# Stepwise swaps in a minibinder against a hemerythrin HHE domain protein

The target was the hemerythrin HHE cation binding domain-containing protein of *Pricia antarctica*.

Target sequence: MDIKVKHMLTADLATLHFDTMDWMKKVLFYTEEFRFFQDLTDHKKNNSIIQEQVHQDIDLKMNTTIDRLLRLTKDITAHEKYLSIVIKDENDAKHPNFREKHGQLARRIIKLDEHVLVSKKEVYQFLVTKHPKQRHGFPI

Starting binder sequence: MSFFERGLDLFDEVELENLDEGEKEIFKILLEMRENFYRRFRENPEEILRKELGDDAEEFIKIKFQ

A model of the two together, with the target as the first chain:
């Protein structure tokens, strides 16, 4: 278990709320970033001869990443609503799993960071790779 | 320092001097977009949260005032 995850699981409820805000901030920035990456890759298509399959593969990667981000947005929101219910009830015994659910979400964020890093490297390599001009881009 | 501010680590692995002018312009725009988002979220997170989450944004906005 990561030391940061273990600390979050022992923290008071106010700290758990701030974690969900930090996670939402990160997810929303990644979403804006990957939609901008889609614009960048479309722009490169207009300026270079790129095999359609190569362009489709990078688009699929970015769309897959955006889908993960949208699912996390929903799950972070649902978790924040759950934490608010736990606070209002003032009886932790009625909600014994909220810390475990928080830890599960924290681990998903760590995995998201890893996935986003890999996806950024792939998009970056696509963007910096020189593509032949139109006359040079049709191998036989 | 948050992950948001350190998200530039990927771009530190790029030798910017090897990029052509179009590629350099793209990275300049990306860095400006990151800075603008970080500033907007720090100064007025409610705007971004309401735009993206609609009514659910209230669950996060109340955290700031507790």
């Amino acid at each position: 278990m990561d030391i940061k995850v273990k600390h979050m699981l022992t923290a008071d409820l106010a700290t758990l709320h701030f974690d969900t805000m930090d996670w939402m901030k990160k997810v929303l920035f990644y979403t804006e970033e990957f939609r901008f990456f889609q614009d960048l890759t479309d722009h490169k298509k207009n300026n270079s001869i790129i095999q359609e399959q190569v362009h489709q593969d990078i688009d699929l990667k970015m769309n897959t990443t955006i889908d993960r981000l949208l699912r996390l947005t929903k799950d972070i929101t649902a978790h924040e609503k759950y934490l608010s219910i736990v606070i209002k009830d003032e009886n932790d015994a009625k909600h014994p799993n909220f810390r475990e659910k928080h830890g599960q979400l924290a681990r998903r964020i760590i995995k998201l960071d890893e996935h986003v890093l890999v996806s950024k490297k792939e998009v970056y390599q696509f963007l910096v790779t020189k593509h032949p001009k139109q006359r040079h881009g049709f191998p036989i | 320092m948050s992950f948001f501010e350190r998200g530039l680590d990927l771009f530190d692995e790029v030798e910017l001097e090897n990029l052509d002018e179009g590629e350099k312009e793209i990275f300049k725009i990306l860095l400006e977009m990151r800075e603008n988002f970080y500033r907007r979220f720090r100064e007025n997170p409610e705007e971004i949260l309401r735009k993206e989450l609609g009514d659910d944004a209230e669950e996060f906005i109340k955290i700031k005032f507790q």

All structures were computed, and every effect came from comparing predicted interfaces rather than from measurement.

## Step 1. F41L and E59N

Binder F41 (helix 2) lay against target M21 and K25, and E59 (helix 4) against target K81. Swapping both left predicted stability about unchanged, and the starting design remained the parent. In a shifted pose, L41 met target K25 and F29, while N59 still touched K81. Gains elsewhere may have offset a lost salt bridge between binder R40 and target E32.

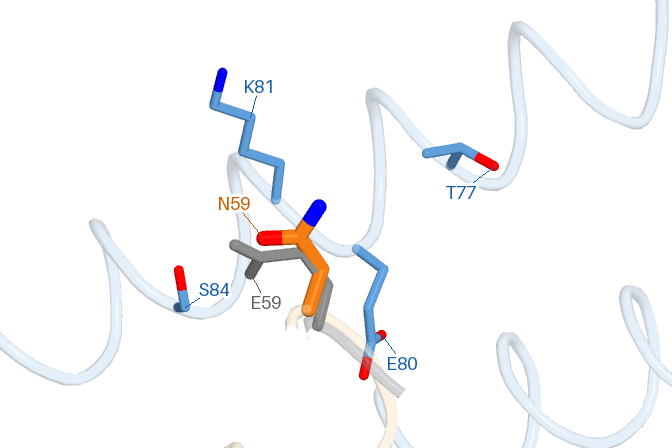
E59N near target T77, E80, K81 and S84, with the old side chain gray, the new one orange and target residues blue. Each close-up shows one of several predicted models, with close polar atoms joined by dashes; the text follows the consensus of the predictions, so the two can differ.

## Step 2. F60V and I63H

Binder F60 (helix 4) covered target T20, M21, M24, I76, T77 and E80, while loop residue I63 touched target H17, F18 and E80. The pair was predicted to destabilize the complex and was dropped. V60 reached only E80, and H63 met target H17, S84 and I87. Lost nonpolar packing may have contributed, but neither swap was tested alone.

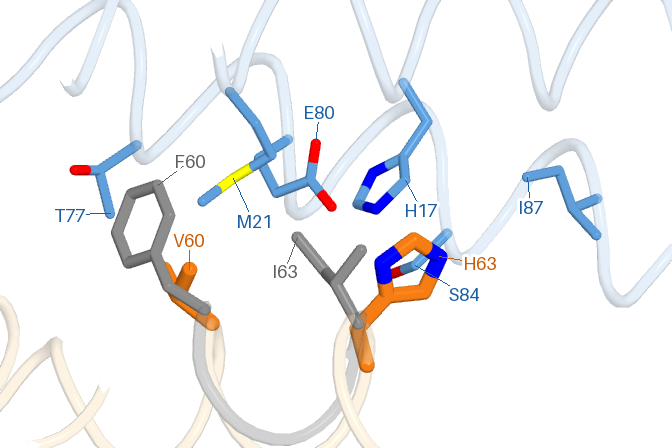
F60V and I63H near target H17, M21 and E80, with the old binder laid onto the new pose.

## Step 3. L49W

In helix 3, binder L49 touched only target M21. Tryptophan was predicted to stabilize the complex, giving a new parent. Its larger ring spanned target M21, M24, K25 and L28, probably burying more nonpolar surface. Binder D20 also gained a salt bridge to target K130.

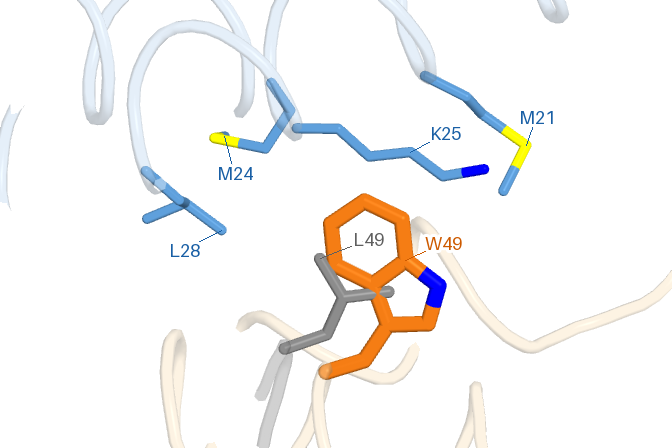
L49W beside target M21, M24, K25 and L28.

## Step 4. I26F

Binder I26 (helix 2) rested on target L40. The swap was carried forward because it was predicted to stabilize the complex. The pose shifted, placing F26 against target F37 and Y124, likely good partners for an aromatic ring. In helix 1, binder F4 gained target D39 and L40, and L8 gained H43.

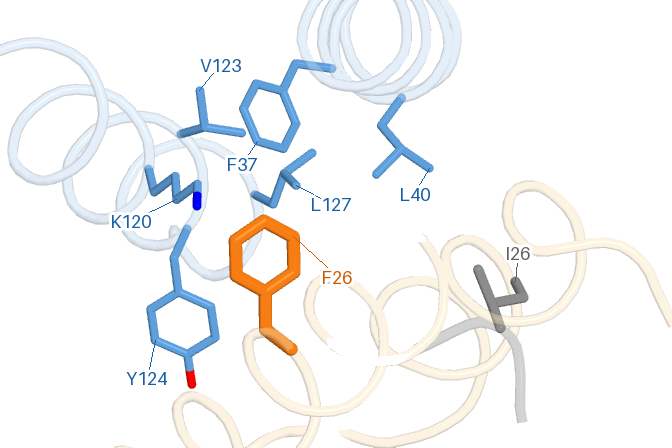
I26F near target F37, L40 and Y124, with the old binder laid onto the new pose.

## Step 5. K64F

Binder loop residue K64 formed a salt bridge with target E80 and a hydrogen bond with S84. Phenylalanine was predicted to destabilize the complex, so the parent stood. F64 occupied the patch around target M24 and I76 where binder F60 had packed. The accompanying shift broke helix 1's contacts with target D39, L40 and H43, which, with the lost polar bonds, probably outweighed the new packing.

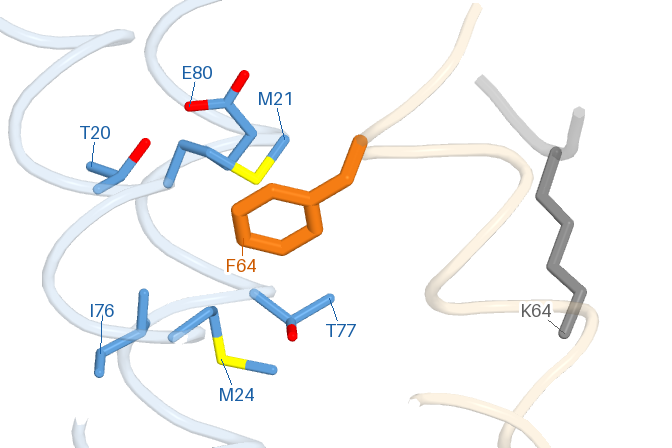
K64F near target M24, I76 and E80, with the old binder laid onto the new pose.

## Step 6. L19I and W49L

Binder L19 (helix 2) touched target V128 and made a backbone hydrogen bond with Y124, while W49 covered target M21, M24, K25 and L28. Together the swaps were predicted to stabilize the complex, and both were kept. I19 retained the hydrogen bond, whereas L49 only grazed the target. Binder F4 gained target H43, and binder F27 gained L117. The contacts did not clearly explain the improvement, but tryptophan was evidently dispensable here.

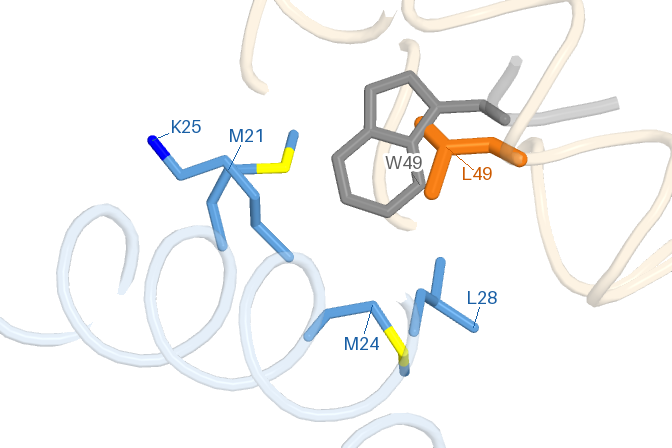
W49L beside target M21, M24, K25 and L28.

## Step 7. F60L

Binder F60 again covered the patch spanning target M21, M24 and I76. Leucine made little predicted difference and was not adopted. L60 touched only target T77 and E80, and the salt bridge to target K81 passed from binder D56 to E59. Why so much packing could be lost without cost was unclear.

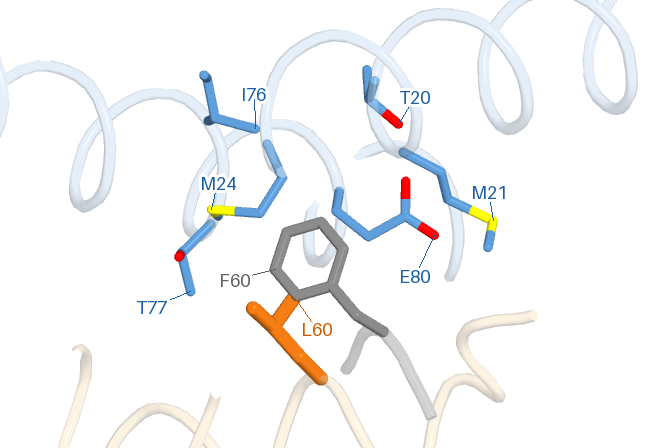
F60L beside target M21, M24, I76, T77 and E80.

## Step 8. R34V and F37V

Along helix 2, binder R34 leaned on target F29, and binder F37 on target K25, L28 and F29. These swaps were predicted to destabilize the complex severely and were discarded. No reliable pose emerged. Two short, β-branched side chains may have left F29 uncovered and weakened the helix.

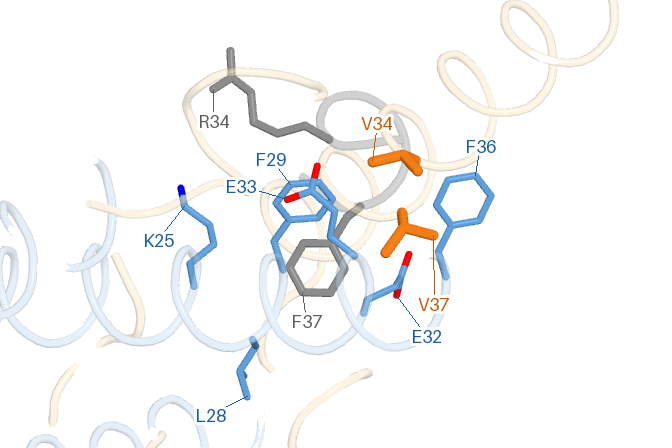
R34V and F37V near target K25, L28 and F29, with the variant laid onto the earlier design's pose.

## Step 9. V14E and F37D

Binder loop residue V14 made a backbone hydrogen bond with target K130, and binder F37 lay on target K25, L28 and F29. A large destabilization was predicted, leaving the parent in place. The variant could not be placed with confidence. Aspartate plausibly suited the nonpolar surface near target E32 poorly, although V14E may have contributed.

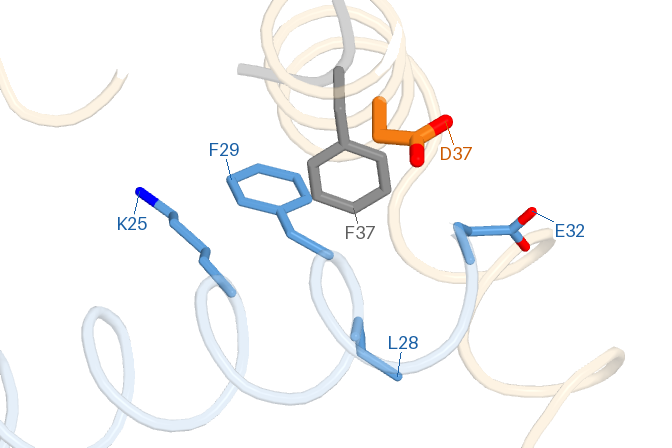
F37D near target K25, L28, F29 and E32.

## Step 10. D56E

Binder D56 (helix 4) touched target T77 and formed a salt bridge with K81. Predicted stability hardly moved with glutamate, and the parent was retained. E56 kept T77 but lost the salt bridge, suggesting that this ion pair contributed little.

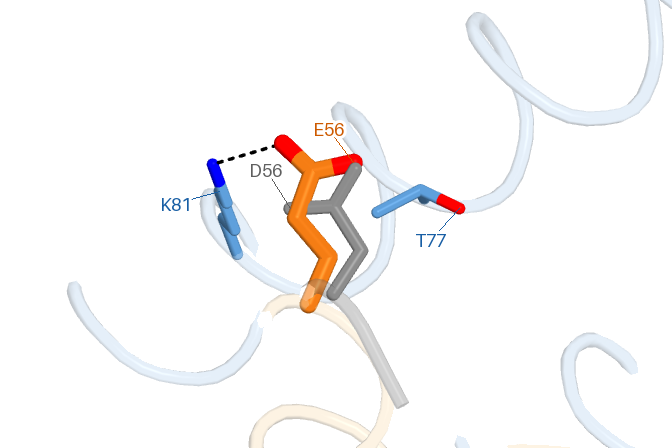
D56E beside target T77 and K81.

## Step 11. E15T and E52Y

Binder loop residue E15 had no persistent target contact, whereas E52 (helix 3) touched target L28 and formed a salt bridge with R35. The combination, predicted to stabilize the complex, became the parent. T15 remained off the interface. Y52 packed against target L28 and E32 and hydrogen-bonded to E32, while binder F11 gained target L40 and K130. Replacing a carboxylate near E32 with a hydrogen-bonding ring was a plausible cause, but was not isolated.

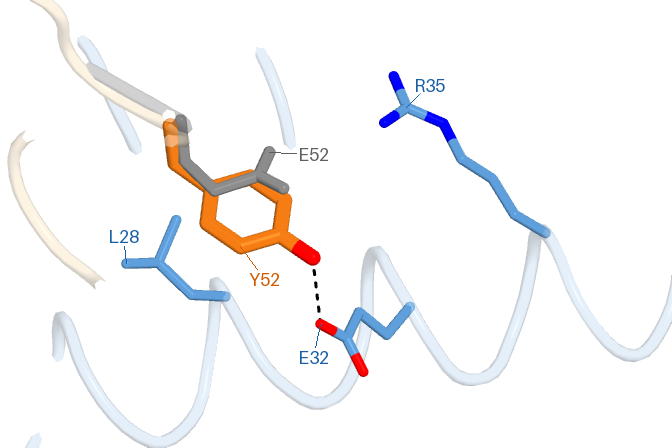
E52Y beside target L28, E32 and R35.

## Step 12. F27M

Binder F27 (helix 2) contacted target L117 and K120. Methionine was predicted to be roughly neutral and was not kept. M27 touched only K120, so the L117 contact appeared dispensable.

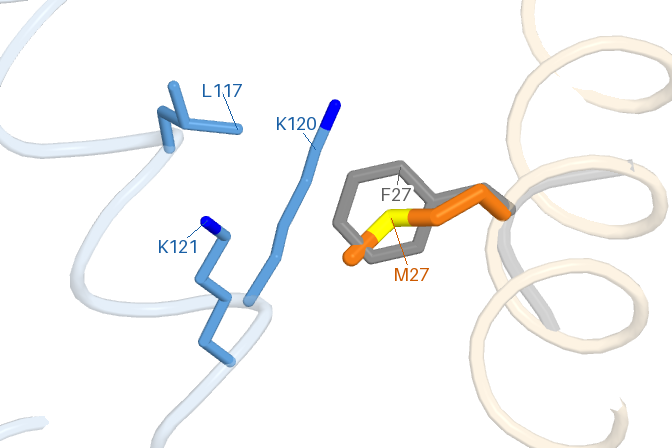
F27M beside target L117, K120 and K121.

## Step 13. E59Y

Binder E59 lay along target K81. With tyrosine, the complex was predicted to be about as stable as the parent, which was retained. Y59 also touched K81, as asparagine had, suggesting little preference for charge or size here.

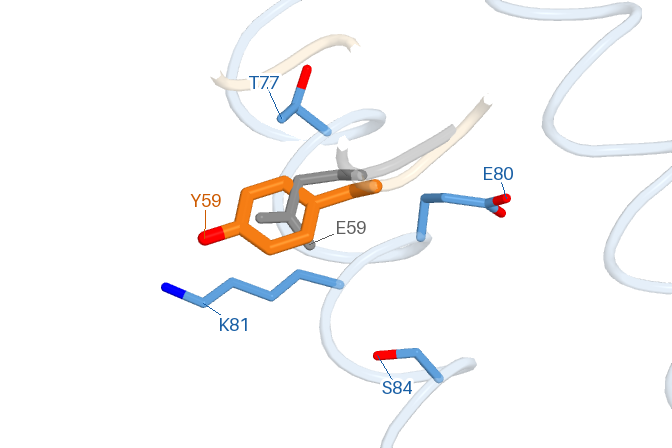
E59Y near target T77, E80, K81 and S84.

## Step 14. F37I and F65I

Binder F37 covered target K25, L28, F29 and E32, while loop residue F65 touched target L13, A14, H17 and I87. The two isoleucines were predicted to destabilize the complex strongly and were rejected. In a shifted pose, I37 met target F29, E32 and E33, I65 had no lasting contact, and binder F3 and F4 lost packing. Removing either ring could have been responsible.

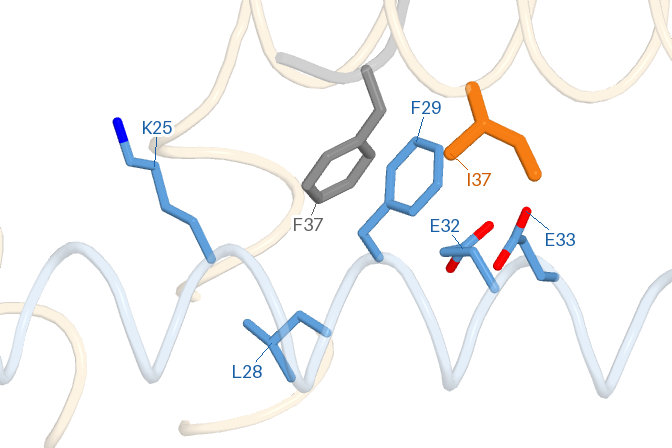
F37I near target K25, L28, F29, E32 and E33.

## Step 15. F11L and F65A

Binder F11 (helix 1) packed against target L40, Y124, L127 and V128, with a backbone hydrogen bond to K130. F65 lay on target L13, A14, H17 and I87. No appreciable change in stability was predicted, and neither swap was kept. L11 retained Y124 and L127, while A65 left the interface. Binder L8 and F26 picked up target L40, perhaps compensating. Tolerance of A65 pointed to F37I as the likelier liability in step 14.

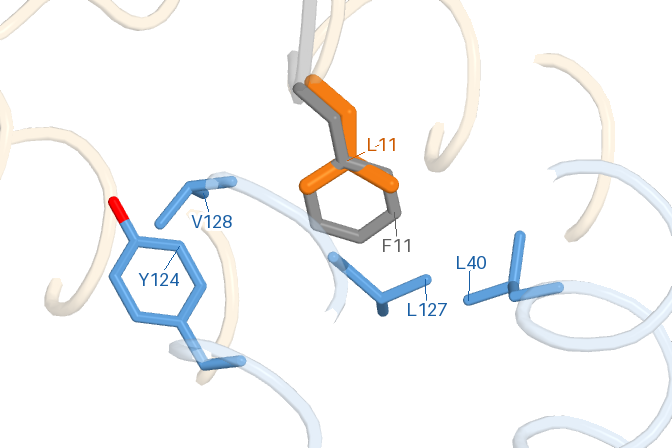
F11L beside target L40, Y124, L127 and V128.

## Step 16. F37Y

Binder F37 sat against target K25, L28, F29 and E32. Tyrosine left predicted stability essentially level, so the parent stayed. Y37 preserved this packing and hydrogen-bonded to the backbone of K25, although binder Y38 lost target F29. The shared aromatic ring probably explained the tolerance.

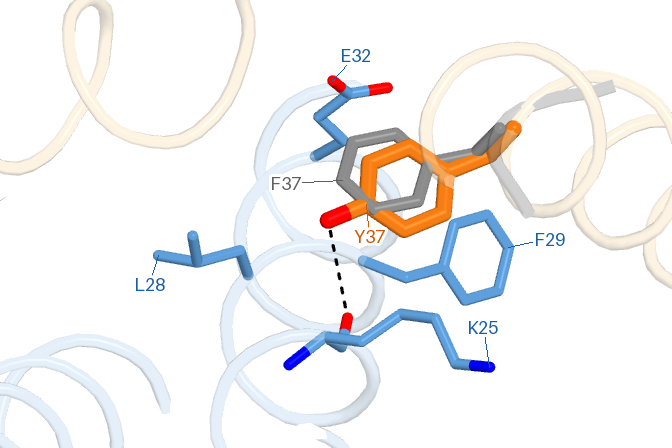
F37Y beside target K25, L28, F29 and E32.

## Final design and target preferences

The best design came from step 11 and differed from the start by E15T, L19I, I26F and E52Y. It was predicted to stabilize the complex greatly relative to the start, with a confidently modelled interface.

Final binder sequence: MSFFERGLDLFDEVTLENIDEGEKEFFKILLEMRENFYRRFRENPEEILRKYLGDDAEEFIKIKFQ

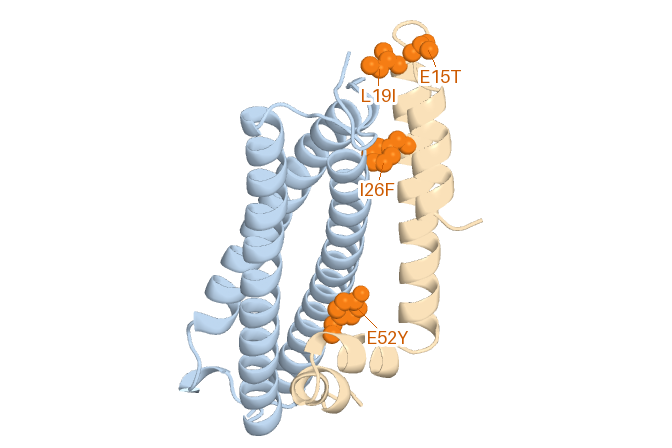
The final complex, with the target pale blue, the binder pale orange and side chains differing from the start as orange spheres.

The predictions favored aromatic packing along binder helix 2: phenylalanine at 26 against target F37 and Y124, and phenylalanine or tyrosine at 37 against target K25, L28 and F29. Valine, isoleucine and aspartate at 37 each accompanied large predicted losses, though always alongside another swap.

The favored design also placed binder F4 and L8 against the target L40–H43 region, I19 against Y124 and V128, and a hydrogen-bonding tyrosine at 52 beside target E32. Binder positions 11, 27, 41, 56, 59 and 65 tolerated some substitution, and leucine sufficed at 49 and 60. Besides losing the ring at 37, the predictions disfavored combining F60V with I63H, and trading the polar bonds of binder K64 for a bulky ring that displaced the pose.